Interviewer: The target is a putative zinc ribbon domain-containing protein: MEEKYCQSCGMPMGKTDELYGTEKSGSKSKDYCLYCYESGQFTANVSMDEMIEICVPHMANADSGMTAEEARKMMQQFFPMLKRWQ

The starting nanobody is: EVQLVESGGGLVQAGGSLRLSCAASGFTVSSYVMGWYRQAPGKQRVVVASIWGLGVTYYSNSVKGRFTISRDNAKNTVYLQMNSLKPEDTAVYYCAKLPIAPRPDPPEYRYYWGQGTQVTVSS

Designer: All structures and effects on binding described here are computed predictions, not laboratory measurements.

Interviewer: What does A101D do in the binder's CDR3 loop?

Designer: It is predicted to weaken binding greatly. Ala101 rests against the target's Met11, and its backbone hydrogen bonds to the target's His58. With aspartate, no reliable bound arrangement emerges. A plausible reason is the cost of pushing a larger, charged group against a nonpolar surface. The starting design stays as the template.

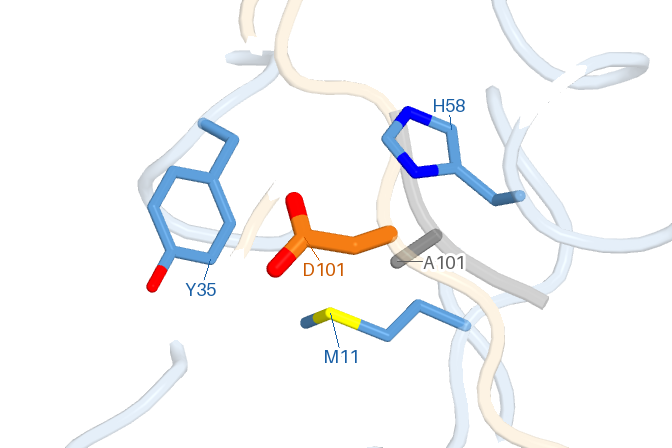
A101D near target Met11, Tyr35 and His58, with the old side chain gray, the new one orange and target residues blue. The close-ups each come from a single predicted structure, whose polar contacts are dashed; the text goes by what most predictions agree on, which may be fewer bonds.

Interviewer: What about Y111F, further along CDR3?

Designer: This substitution is predicted to weaken binding. Tyr111 touches target Met59 and Ser64 and hydrogen bonds to the Met59 backbone. Phenylalanine keeps the ring but lacks the hydroxyl, which suggests that the bond matters, although the variant's own contacts are uncertain.

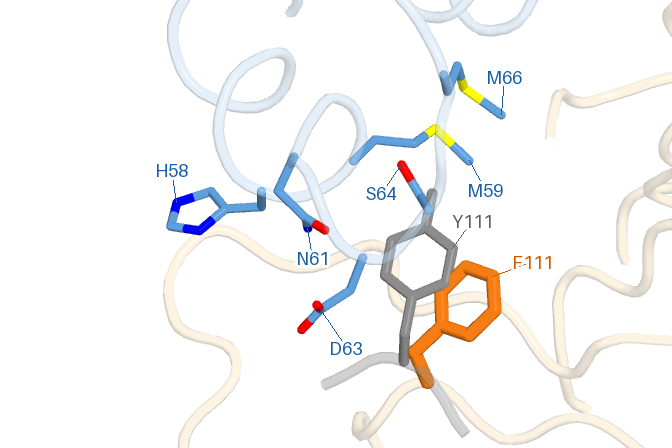
Y111F with target Met59, Ser64 and nearby residues.

Interviewer: And Y111N at the same position?

Designer: It too is predicted to weaken binding, and its placement on the target is unclear. Asparagine can form hydrogen bonds, but is probably too short to reach the target's Met59 backbone or replace the ring's packing.

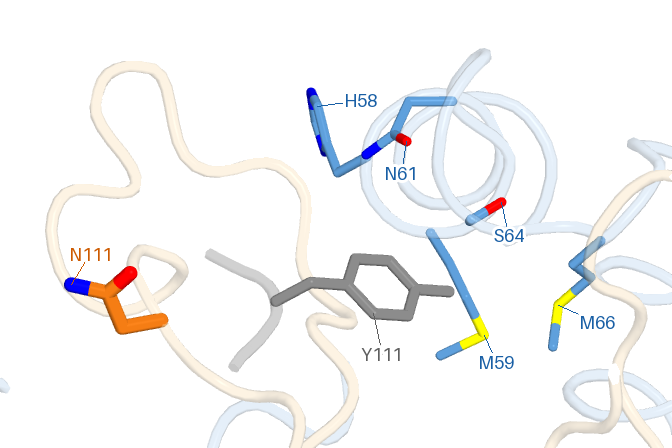
N111 of the Y111N variant, laid onto the earlier design's pose beside target His58, Met59 and Ser64.

Interviewer: How does P102V fare in CDR3?

Designer: Binding is predicted to weaken. Pro102 nestles against target Cys9, Met11 and Tyr35, while the valine variant has no dependable pose. Both side chains are nonpolar, so proline's compact shape or its restraint on the backbone may be what counts.

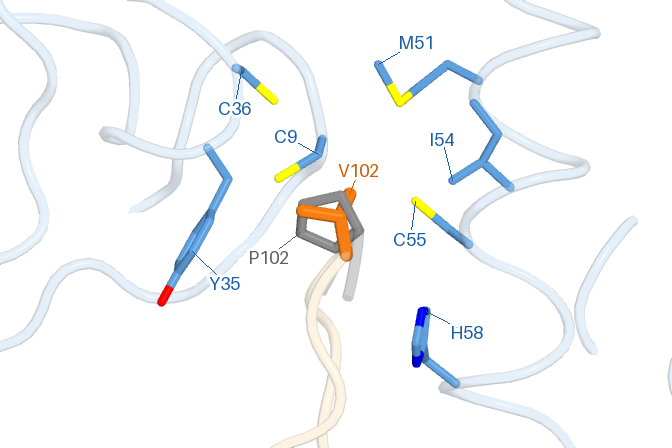
P102V among target residues including Cys9, Tyr35 and Cys55.

Interviewer: What happens next door with R103H?

Designer: Histidine there is predicted to weaken binding. Arg103 lies against the target's Tyr35, a contact that a shorter, stiffer side chain may struggle to reproduce. The variant's structure is too uncertain to confirm that.

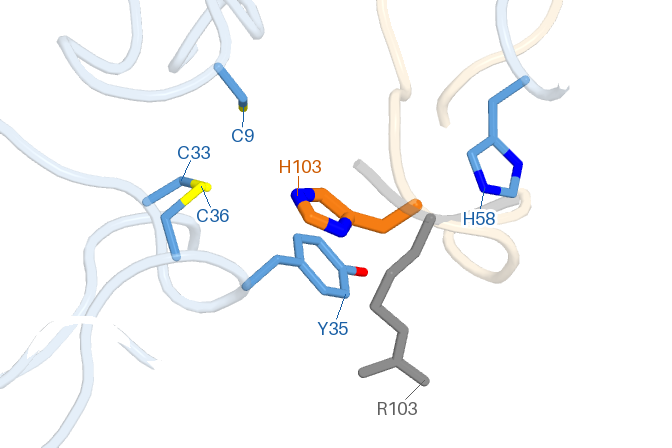
R103H with target residues including Tyr35 and His58.

Interviewer: In CDR1, what does Y32F do?

Designer: It is predicted to leave binding about unchanged. Either ring sits against target Pro12, so the hydroxyl seems dispensable. Binder Ser30 gains packing and a hydrogen bond with target Glu3, and binder Tyr37 meets target Met66, without clear benefit. The template keeps its tyrosine.

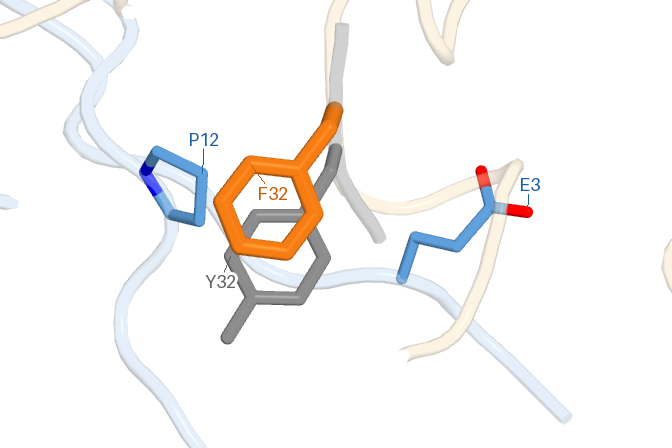
Y32F beside target Glu3 and Pro12.

Interviewer: Back in CDR3, what about A101W?

Designer: This variant is predicted to weaken binding, and it cannot be placed with confidence. Alanine needs room for only a methyl group beside target Met11, so tryptophan's double ring probably crowds the site.

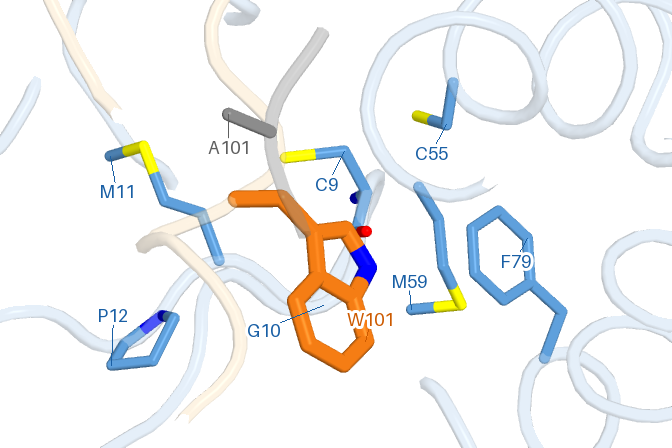
A101W laid onto the earlier design's pose, with target residues including Met11, Cys55 and Phe79.

Interviewer: And I100F, one position earlier?

Designer: It is predicted to weaken binding. Ile100 fits against target Gly10 and Met75. Phenylalanine is also hydrophobic, but its broad, flat ring may not suit a space that takes a branched chain. There is no trustworthy pose to show its contacts.

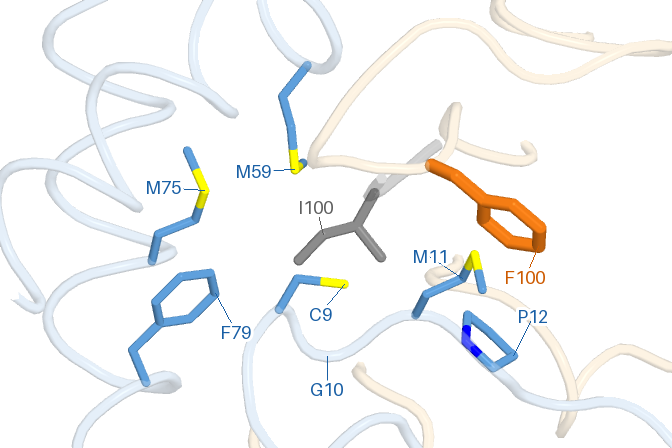
I100F amid target residues including Gly10, Met75 and Phe79.

Interviewer: What comes of A101I?

Designer: Isoleucine is predicted to weaken binding, again leaving the complex unresolved. Its nonpolar character should suit target Met11, yet charged, aromatic and aliphatic replacements all fall behind alanine. I infer that this position has little spare room.

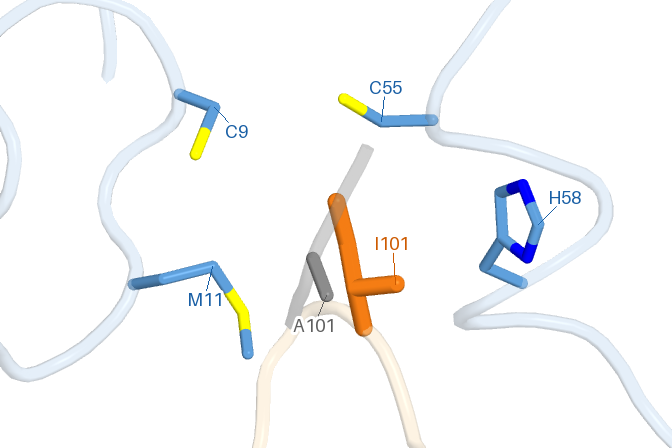
A101I near target Cys9, Met11, Cys55 and His58.

Interviewer: How does Y32E in CDR1 compare with the template?

Designer: It is predicted to strengthen binding greatly. Glutamate keeps the contact with target Pro12, so no ring is needed there. Elsewhere, binder Tyr58 gains packing and a hydrogen bond with target Glu70, and binder Ser30 meets target Glu3. Binder Tyr37, Val56 and Ile100 lose contact with target Ser64, Met81 and Met75, respectively. The nanobody may settle differently, but the local contact does not explain so large a gain. This variant becomes the template.

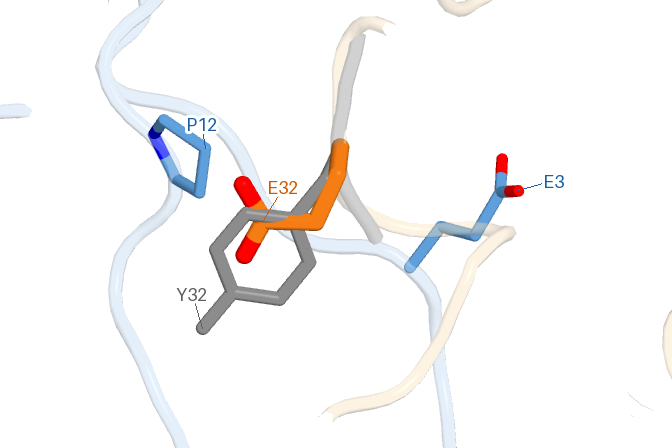
Y32E alongside target Glu3 and Pro12.

Interviewer: With Glu32 in place, what does Y58V do in CDR2?

Designer: Binding is predicted to weaken. Valine still touches target Met74 and adds target Gln77, but gives up tyrosine's packing and hydrogen bond with target Glu70. The backbone hydrogen bond between binder Val47 and target Gly65 also disappears. The new packing apparently cannot make up for these losses, and Tyr58 stays.

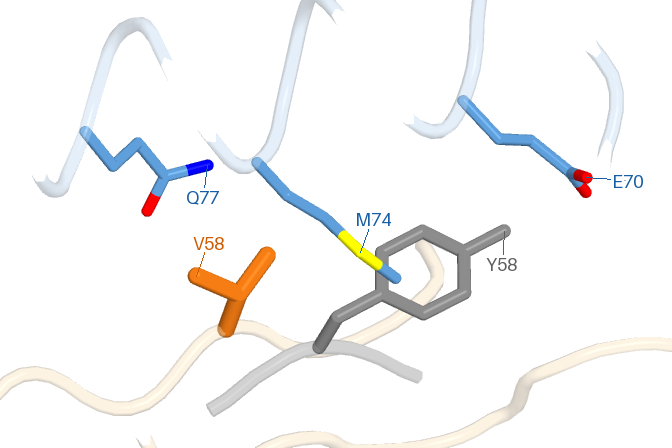
Y58V with target Glu70, Met74 and Gln77.

Interviewer: What about G53S, also in CDR2?

Designer: Predicted binding stays much the same. Gly53 only grazes target Tyr5 and Phe78, whereas serine makes fuller contact with Tyr5. Other changes may cancel out: target Phe78, for example, gains binder Ile100 as a partner but loses binder Val56. Serine is not carried forward.

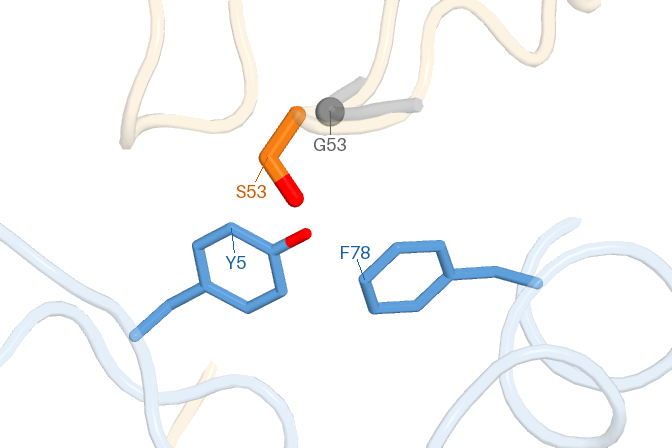
G53S beside target Tyr5 and Phe78.

Interviewer: And G53P?

Designer: Proline is predicted to strengthen binding. Its ring presses against both Tyr5 and Phe78 of the target, plausibly giving these aromatic residues a nonpolar partner while stiffening the loop. Binder Thr28 replaces Ser30 against target Glu3 and forms hydrogen bonds there, though binder Leu54 and Val56 lose touch with Phe78. The template now carries Y32E and G53P.

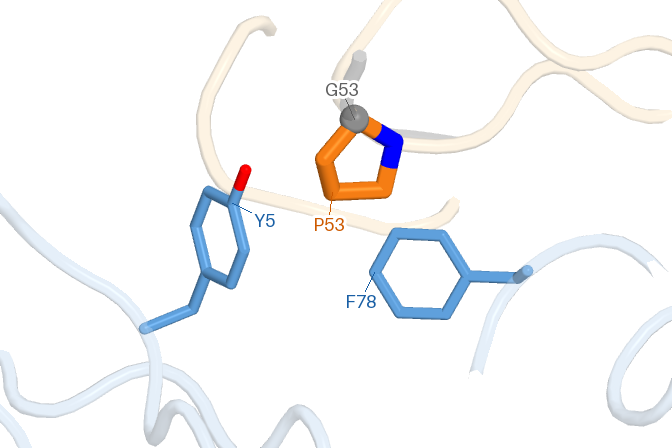
G53P with target Tyr5 and Phe78.

Interviewer: What is the effect of P104T in CDR3?

Designer: It is predicted to weaken binding sharply. Threonine touches target His58 as proline does, binder Pro102 gains a backbone hydrogen bond to that histidine, and binder Trp113 meets target Ser64. These contacts do not account for the drop. Proline may help hold the loop in shape, and it is retained.

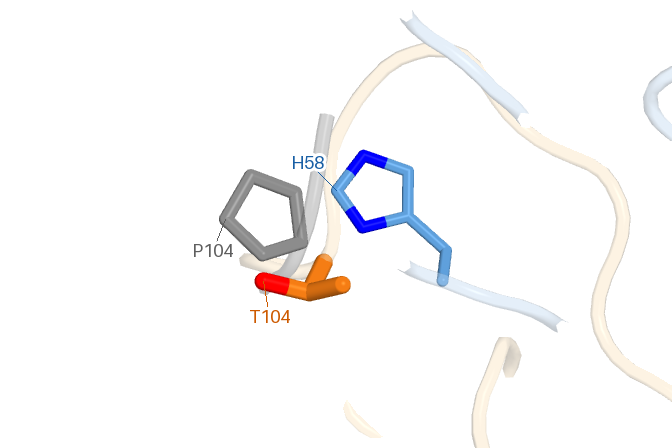
P104T next to target His58.

Interviewer: How about P102M?

Designer: Methionine is predicted to weaken binding. It keeps target Cys9 and Tyr35 and reaches target Cys36 and Met51, but loses Met11. Binder Thr28 also drops a hydrogen bond to target Glu3. Together with the valine result, this suggests that proline's shape matters more than added reach. The template is unchanged.

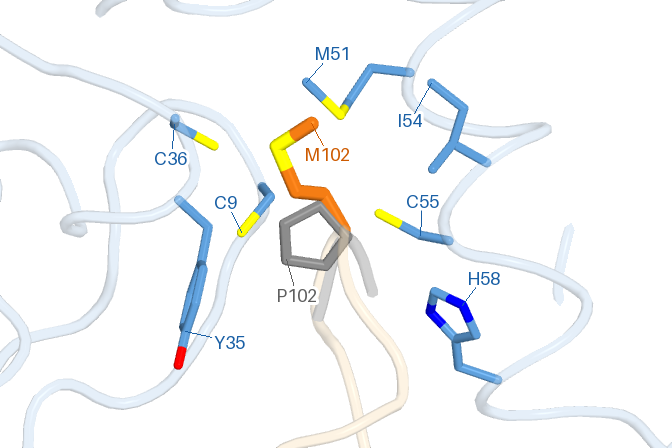
P102M among target residues including Cys9, Tyr35, Cys36 and Met51.

Interviewer: What does Y111D do?

Designer: This substitution is predicted to weaken binding, so it is left behind. Tyrosine's packing against target Met59 and Ser64 is gone, as is its hydrogen bond to the Met59 backbone. Aspartate also sits near the target's Asp63, where the negative charges probably repel. Like the phenylalanine and asparagine variants, it points to a need for both ring and hydroxyl.

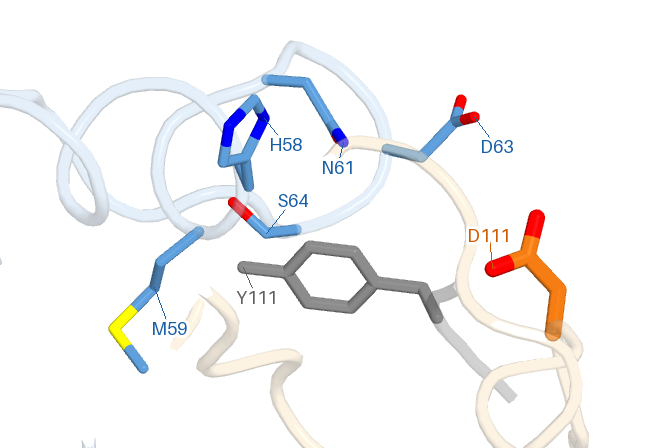
Y111D with target residues including Met59, Asp63 and Ser64.

Interviewer: And L98I, near the start of CDR3?

Designer: It is predicted to strengthen binding. Leucine contacts target Met59, while isoleucine contacts both Met59 and Met66. The side chains are equal in size, so branching closer to the backbone may simply fit these methionines better. Binder Ser50, Val56 and Ile100 also gain contact with target Met74, Gln77 and Met59, respectively, while binder Tyr111 loses its packing against Met59 but keeps the hydrogen bond. L98I joins the template.

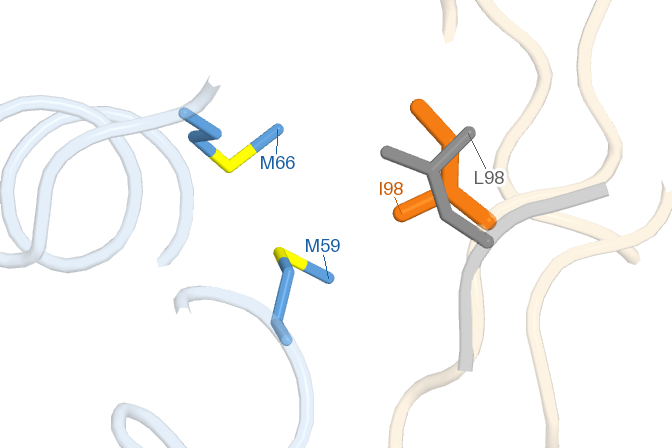
L98I beside target Met59 and Met66.

Interviewer: Which design comes out best overall?

Designer: The one combining Y32E, G53P and L98I, which is predicted to bind far more strongly than the starting nanobody.

Its sequence is: EVQLVESGGGLVQAGGSLRLSCAASGFTVSSEVMGWYRQAPGKQRVVVASIWPLGVTYYSNSVKGRFTISRDNAKNTVYLQMNSLKPEDTAVYYCAKIPIAPRPDPPEYRYYWGQGTQVTVSS

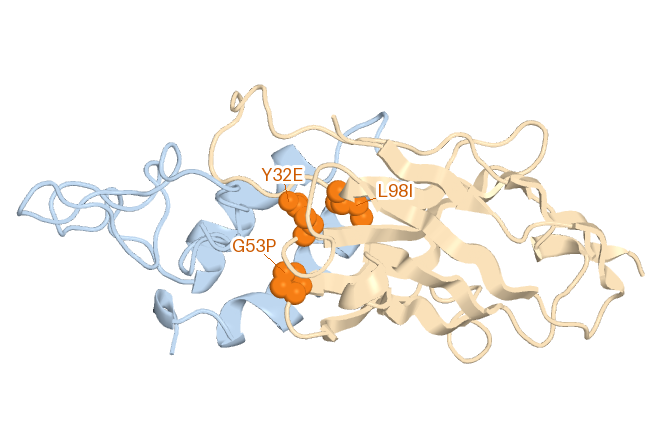
The whole final complex, with the target pale blue, the binder pale orange and side chains that differ from the start as orange spheres.

Interviewer: What does this target want from a binder?

Designer: The predictions favor closely fitting nonpolar side chains on a surface rich in methionine. In the binder's CDR3, that means isoleucine at 98 against target Met59 and Met66, isoleucine at 100 against target Gly10, Met59, Met75 and Phe79, and a small alanine at 101 beside target Met11. Prolines are preferred at 102 and 104, with arginine between them against target Tyr35.

In CDR2, they favor proline at 53 against target Tyr5 and Phe78. Binder tyrosines at 58 and 111 combine packing with hydrogen bonds, to target Glu70 and the Met59 backbone respectively. Glutamate is preferred to either aromatic residue at binder position 32, for reasons that remain unclear. Binder Trp52 also lies against target methionines and Phe78, and binder Tyr109 against target Met11, Pro12 and Leu19, though no variant tests them.

The predictions argue against bulk or negative charge at 101, phenylalanine at 100, replacing the prolines at 102 and 104, removing the hydrogen bonding tyrosines, and placing an acid near target Asp63. Extra contacts alone do not reliably improve predicted binding, so shape and loop geometry appear to matter as well.